Designing a minibinder against a TAL effector repeat-containing protein from Burkholderiaceae

Target sequence: MQAVLDYEQVFRQRGFARVDIIKITGNDGGAQALKAVIVHGSTLNERGYSGANIVKIAGNGGGARAIEAVVMHGPTLCERGYSRTDIVKITDNNGGAQALKAVFEHGPAFTQAGRSNEDIVDMAARIGAAGQIRKMAAQLSKRQ

Starting minibinder: SNLTLEQRRVLMEAFFKNFQRLVALSLKDGDKAEGLELARAAKKVLAKAGLSKKDYDEFDKAINSVIEIIRAN

The two are predicted to dock like this:
Amino acid sequence: MQAVLDYEQVFRQRGFARVDIIKITGNDGGAQALKAVIVHGSTLNERGYSGANIVKIAGNGGGARAIEAVVMHGPTLCERGYSRTDIVKITDNNGGAQALKAVFEHGPAFTQAGRSNEDIVDMAARIGAAGQIRKMAAQLSKRQ
Amino acid sequence: SNLTLEQRRVLMEAFFKNFQRLVALSLKDGDKAEGLELARAAKKVLAKAGLSKKDYDEFDKAINSVIEIIRAN
């Protein structure tokens, strides 16, 4: 709790509203999500993610890991034709980091099997999607 | 995660203290609308906190009391 008070002024200096702090911290691991936004927020802004995008990525259970996954894999996913809106949709759920990692790891196999990026985003933008995507990718491997 | 109901209550208590402090800052700035926005956001957090019915009702009443303070100022 003290960590949130220590960061309020930093957040306001970066243009976040006080309600954004509530949205980020109101989930499991919320203090770590807040810290991840402070550490990585400028990088994400430079890549074209708005403050609202960042709050959506961070504002779920495991939001720190979701922020980190977007930092790590976002550029490659953009090169594959996913929009920043697509990436936010994938990560704006509990477990969004794992969903994004599953798309990073298995998306090419789905594309080779004829699925559009829109289809892949629809599969990934759900709670529990990472496990389902991995199972589906394993079935594709058996057929090939 | 695998939190007990008591652990969830402790986390909600810490969250509620932070919520109160943010509301106090909004009121110090004369921003009632922000105070009410914070309260609405806190209600959403409460709804997903996984508390017992008793603890949920207790924090819901506490948020409502904060709303009344905001409206009175």

All structures and effects described here are computed, with each outcome drawn from a comparison of predicted interfaces rather than from measurement.

Trial 1. E34F is predicted to be strongly deleterious. In the starting design, E34 on the binder's second helix lies against target R18 and forms a salt bridge with it. Phenylalanine offers a surface for packing but no charge to pair with the arginine, which probably explains why the variant cannot be placed reliably on the target. The starting sequence remains the working design.

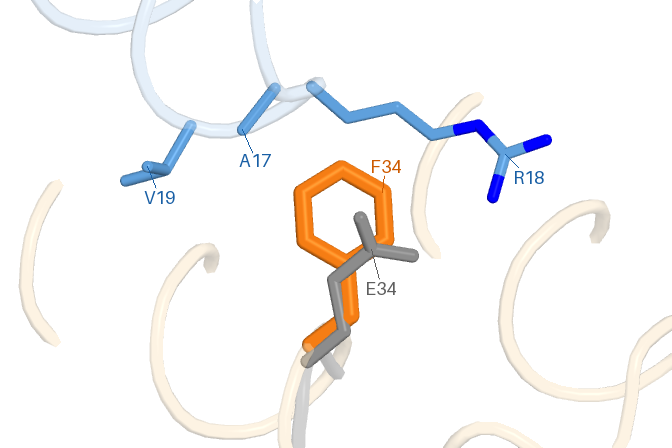
E34F laid onto the earlier pose near target R18 and V19, with the old side chain gray, the new one orange and the target's residues blue. Here and below, any dashes link polar atoms that lie close in one sampled model; only those that persist from model to model count as bonds in the text.

Trial 2. L38W/A42L is expected to reduce affinity sharply. Both positions are on the second helix, where L38 rests against target R18 and V19, and A42 only grazes target I22. The variant has no dependable binding pose. Tryptophan may be too large for the space that leucine fills, although the two changes cannot be judged separately here. Neither is kept.

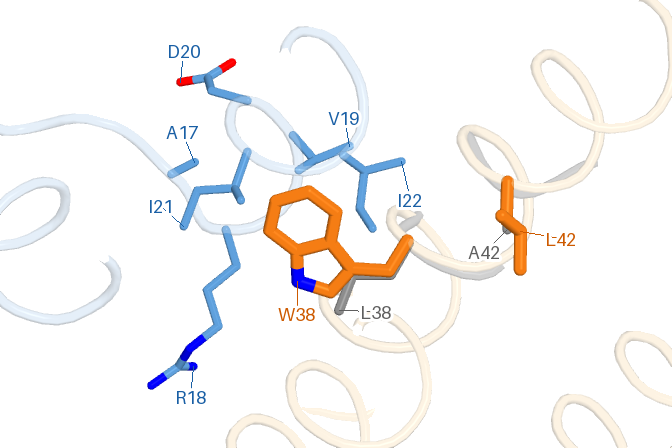
L38W/A42L laid onto the earlier pose, with target R18, V19 and I22.

Trial 3. With L22I/E34S, predicted binding is much weaker. L22, on the first helix, sits against target R18, I21 and I22, while E34 pairs with target R18, and the model no longer settles on a pose once both are replaced. Isoleucine preserves hydrophobic character, whereas serine gives up both charge and reach, making the missing salt bridge the likelier cause. The working design stays as it is.

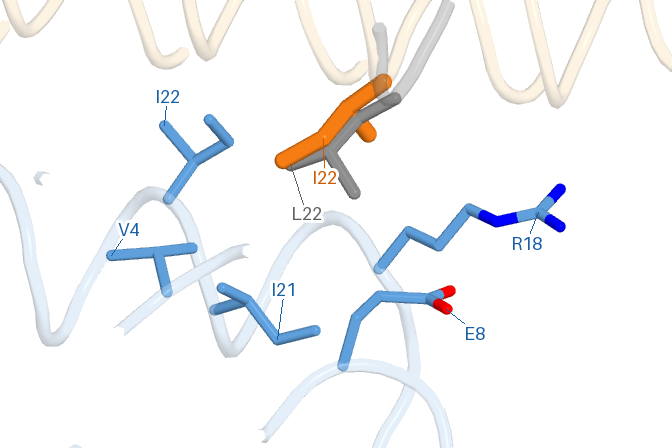
L22I beside target R18, I21 and I22.

Trial 4. S1T is predicted to be neutral. The serine in the binder's N-terminal loop only brushes target D28, and threonine makes no lasting contact with the target. A conservative swap at such a peripheral position appears to matter little, and it is not carried forward.

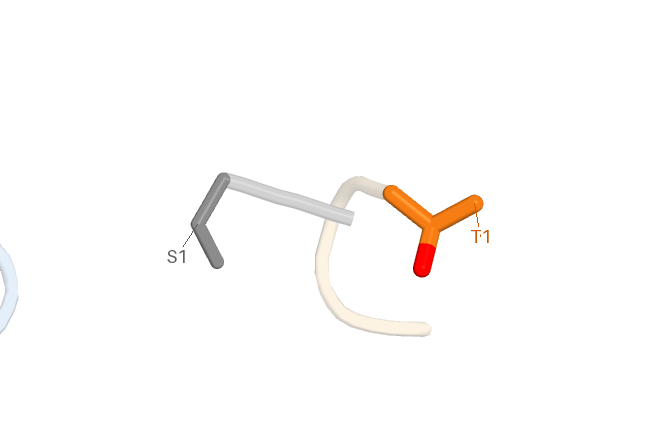
S1T with the old binder laid onto the new pose and no target residue close enough to be drawn.

Trial 5. A14G is expected to enhance affinity. Position 14, on the first helix, makes only glancing contact with target M1 as either alanine or glycine, so the contacts do not explain the gain. Glycine usually makes a helix less stable, which makes this a poor basis for a general rule. A14G enters the working design.

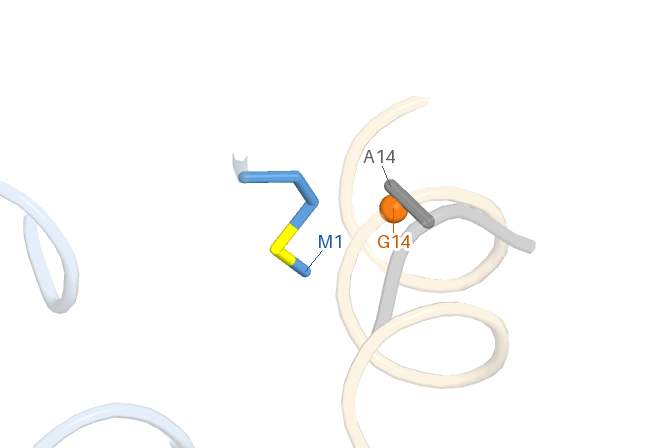
A14G next to target M1.

Trial 6. Predicted binding is weaker with E37N. On the second helix, E37 packs against target V19, whereas asparagine scarcely reaches it. Glutamate has an extra methylene group that can lie against a hydrophobic neighbor, so the loss may reflect side-chain length, although the charge is removed too. E37 is retained.

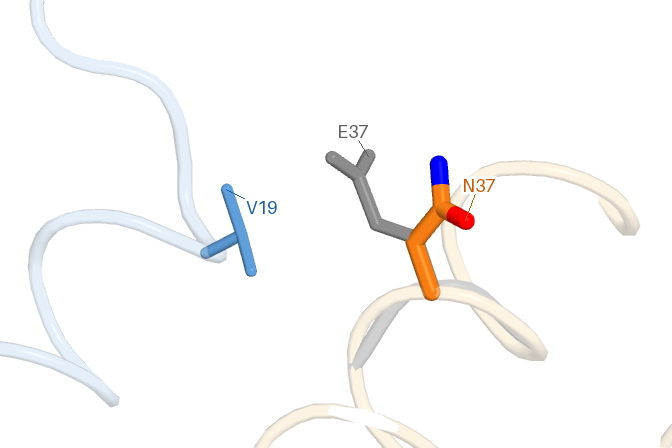
E37N next to target V19.

Trial 7. L22H is predicted to be highly deleterious. The leucine on the first helix fits against target I21, I22 and R18, and with histidine in its place the complex cannot be modelled with confidence. A flat, polar ring is probably a poor match for this largely aliphatic surface, where its nitrogens would have few hydrogen-bonding partners. The change is dropped.

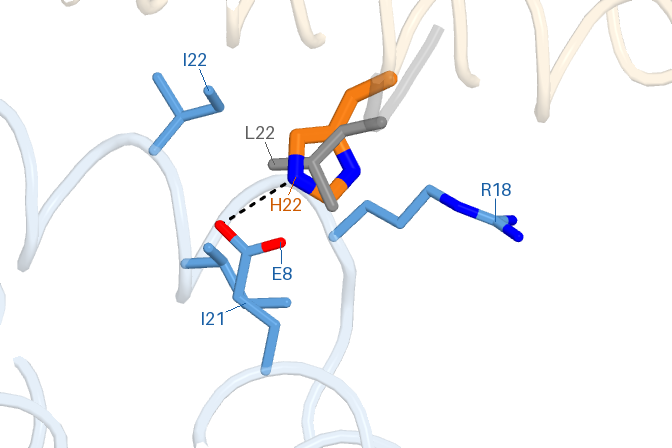
L22H among target E8, R18, I21 and I22.

Trial 8. F15V/S26D is expected to reduce affinity greatly. Both changes are on the first helix, where F15 covers target I22 and G26, and S26 lightly touches target R18. No reliable pose emerges. Valine may be too short to cover the surface left open by the target glycine, and aspartate adds a charge close to an arginine that already has acidic partners. Either could be responsible, and both are discarded.

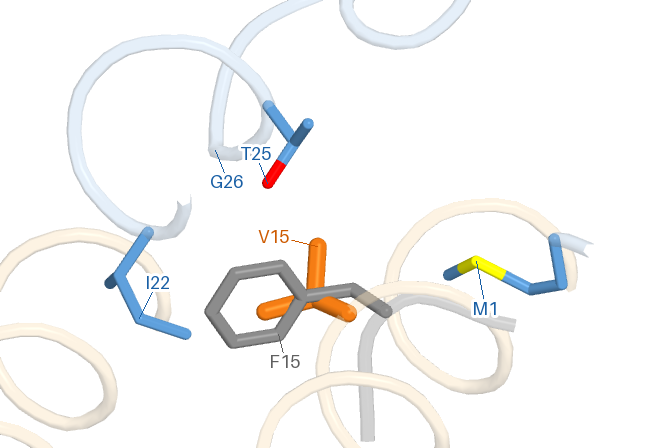
F15V laid onto the earlier pose, with target I22, T25 and G26.

Trial 9. For S1I/R8K, predicted binding is weaker. In the current working design, S1 in the N-terminal loop hydrogen-bonds to target D28, and R8 on the first helix just reaches the same residue. Neither replacement holds a contact with the target. Isoleucine has no hydroxyl to donate a hydrogen bond and lysine is shorter than arginine, so each may loosen this edge of the interface. The pair is not adopted.

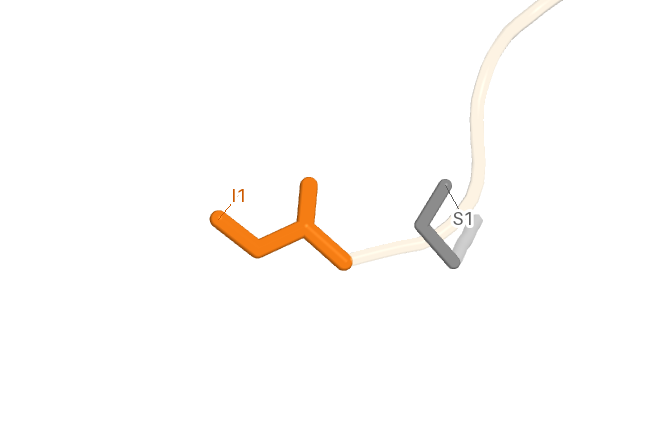
S1I with the old binder laid onto the new pose and no target residue near enough to be shown.

Trial 10. R8F/A41V is predicted to be severely deleterious and is set aside. Before the change, R8 on the first helix is marginally in contact with target D28, and A41 on the second packs against target I22. Afterward the binder's placement is uncertain. Phenylalanine removes a positive charge near the aspartate, while valine adds a branch that could crowd the isoleucine, and the trial does not distinguish these possibilities.

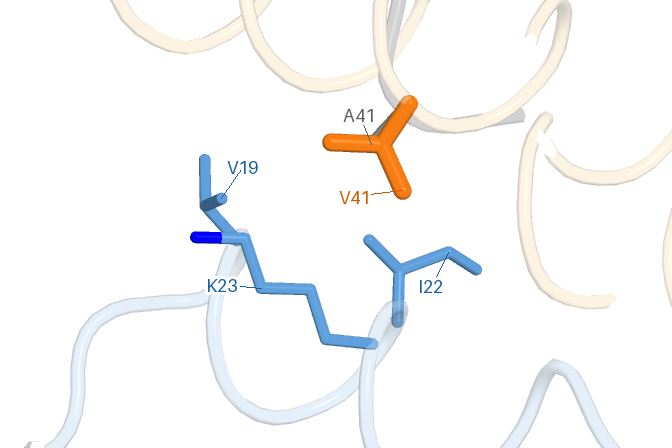
A41V near target V19, I22 and K23.

Trial 11. E37D/L38P is expected to reduce affinity by a wide margin. These neighbors on the second helix both contact target V19, with L38 also lying against target R18, and the variant yields no trustworthy pose. Aspartate shortens the reach of position 37, while proline removes the leucine's packing surface and tends to break helices. Both are plausible liabilities, and the working design is unchanged.

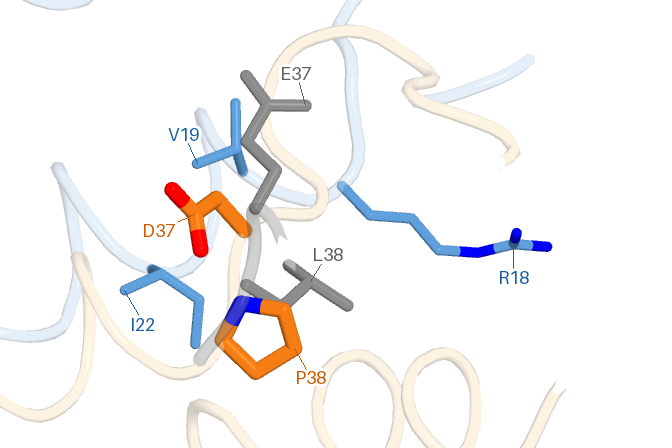
E37D/L38P laid onto the earlier pose beside target R18, V19 and I22.

Trial 12. Predicted binding is far weaker with D29W/E34Y. D29 on the first helix forms salt bridges with target R12 and R18, and E34 engages target R18 from the second helix. With aromatic residues at both positions, the model finds no convincing pose. Such rings can stack on arginine, but here they apparently cannot substitute for the negative charges. Both acidic residues stay.

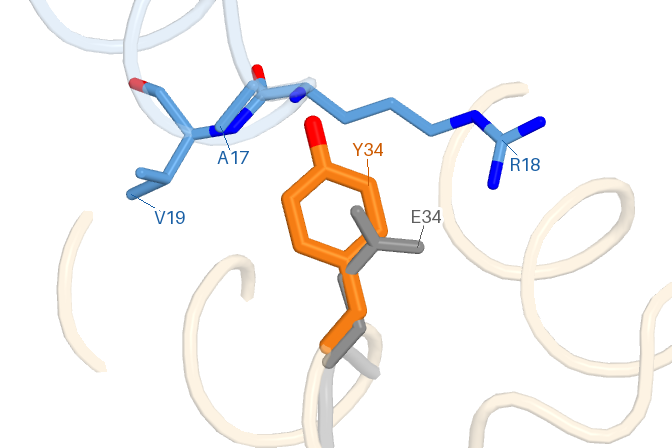
E34Y laid onto the earlier pose near target A17, R18 and V19.

Trial 13. L38F is predicted to be strongly deleterious. This change alone, at the second-helix position that packs against target R18 and V19, is enough to leave the pose unresolved. Phenylalanine is hydrophobic like leucine, so the difficulty is probably its size and rigid shape. That reading also fits the tryptophan in trial 2, and L38 is kept.

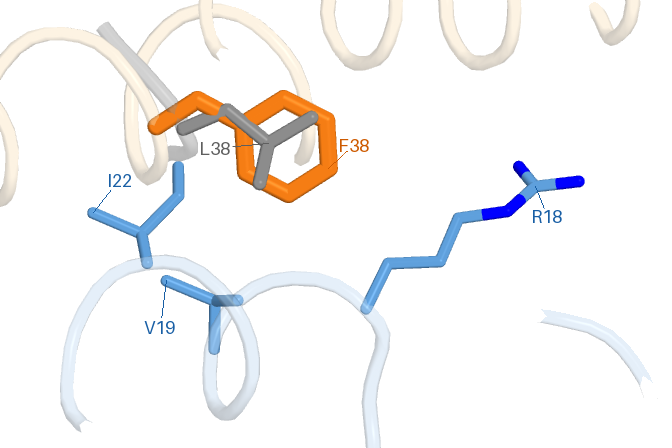
L38F beside target R18, V19 and I22.

Trial 14. F15W/K17E, both on the first helix, is predicted to be neutral. Tryptophan keeps the phenylalanine's contacts with target I22 and G26, extends to target T25 and hydrogen-bonds to the backbone of target I22. Position 17 has no steady contact before or after. Elsewhere, binder L3 gains contact with target D28, and binder L11 with target N27 and D28. However, binder N18, L25 and A41 lose their packing on target M1, R18 and I22, respectively. The gains and losses may cancel, and the pair is not taken forward.

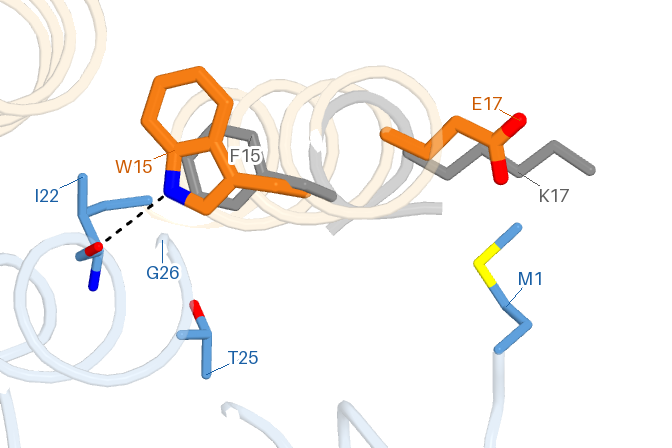
F15W/K17E with target M1, I22, T25 and G26.

Trial 15. E34R is expected to reduce affinity drastically. It replaces the second helix's salt bridge to target R18 with a like charge, and the binder no longer docks in a well-defined way. Repulsion is a likely contributor, but uncharged replacements also fared badly in trials 1, 3 and 12, suggesting that the carboxylate itself is needed. The working design keeps E34.

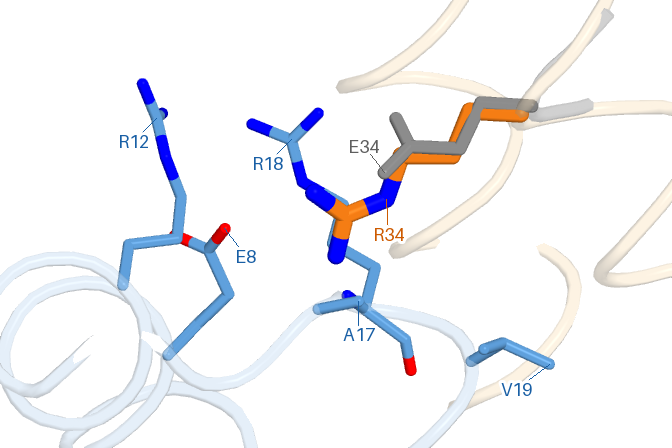
E34R laid onto the earlier pose near target E8, R12 and R18.

Trial 16. With R21L/D29A, predicted binding is much weaker. Both positions lie on the first helix. Leucine at 21 packs against target L5 just as arginine does, but alanine at 29 gives up the salt bridges to target R12 and R18 and makes no steady contact in return. Binder N18 also loses touch with target M1. The missing charge pairs are the most likely explanation, though D29A is not tested alone. Neither change is kept.

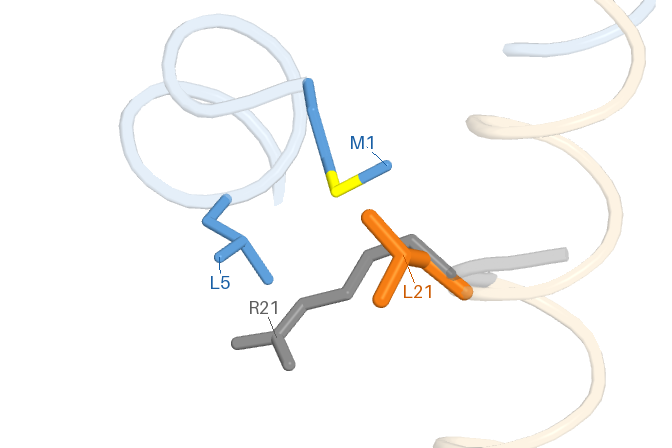
R21L near target M1 and L5.

Trial 17. L22I on its own is predicted to be neutral. On the first helix, the isoleucine keeps contact with target R18 and I21 and trades target I22 for V4, while binder L25 stops packing on target R18. This site seems to accept either aliphatic shape. The result also points to E34S as the main problem in trial 3, although that variant lacked A14G. L22 stays in the working design.

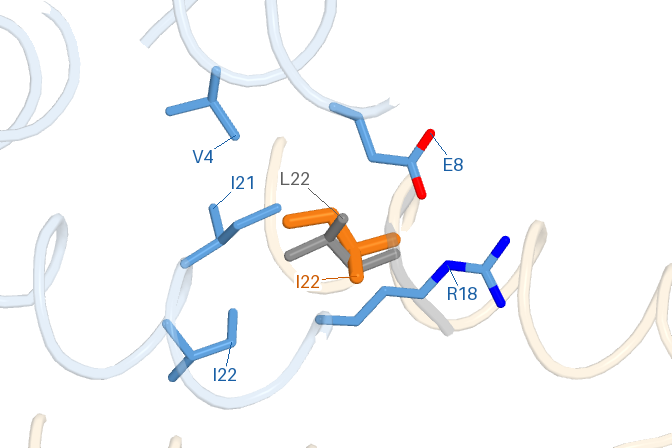
L22I among target V4, R18, I21 and I22.

Trial 18. L3K/R21V is predicted to be beneficial. L3, in the N-terminal loop, has no stable contact with the target, whereas lysine there forms a salt bridge with target D28. On the first helix, valine preserves position 21's packing against target L5, though binder N18 loses its contact with target M1. The new charge pair is a plausible source of the gain, but it is not isolated from R21V. Both changes join A14G in the working design.

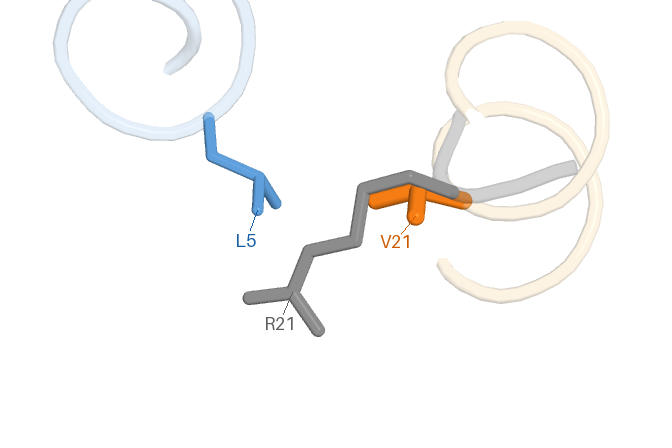
R21V next to target L5.

Trial 19. Predicted binding is stronger with V21R/A42F. The restored arginine on the first helix now lies against target M1, where valine contacted target L5. On the second helix, phenylalanine at 42 packs against target I22, which alanine hardly reached. Binder F15 shifts from target I22 toward N27, and binder L11 gains contact with target D28. The new ring may fill unused space beside the isoleucine, though either change could contribute. Both are carried forward.

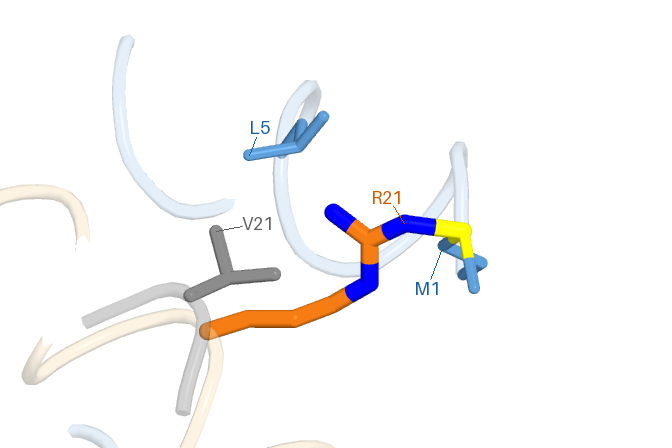
V21R near target M1 and L5.

The best design overall is the one from trial 19. It differs from the start by L3K/A14G/A42F, position 21 having returned to arginine, and its predicted binding is much stronger, with a confidently modelled interface.

Final sequence: SNKTLEQRRVLMEGFFKNFQRLVALSLKDGDKAEGLELARAFKKVLAKAGLSKKDYDEFDKAINSVIEIIRAN

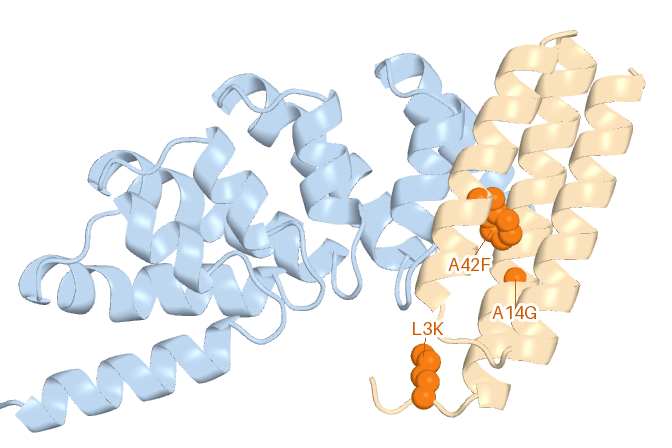
The whole final complex, with the target pale blue, the binder pale orange and the side chains that differ from the start as orange spheres.

The predictions favor a binder that meets target R18 with both negative charge and close aliphatic packing. Binder E34 and D29 supply the salt bridges, and every variant that replaces either has far weaker predicted binding, with the evidence most direct for E34. Binder L22, L25 and L38 pack around the same arginine. Position 22 accepts leucine or isoleucine but not histidine, while position 38 is best left as leucine, avoiding aromatic rings and probably proline. Next to it, glutamate is preferred over the shorter asparagine at position 37, against target V19.

Around target I22 and G26, the models favor broad hydrophobic cover from binder F15, F19, A41, F42 and V45. Position 15 tolerates tryptophan, and position 42 has room for phenylalanine. Shrinking F15 or enlarging A41 calls for caution, although each was tried only alongside another change.

At the edges, the predictions favor a positive side chain that can reach target D28, as binder K3 does, and binder K48 adds hydrogen bonds to target N27 and the backbone of G59. Position 21 appears adaptable, since arginine and valine both occur in designs with improved predicted binding, and glycine is preferred at 14 for reasons the contacts do not reveal. The modelled gains come from around the core, with the acidic residues and leucines at target R18 left in place.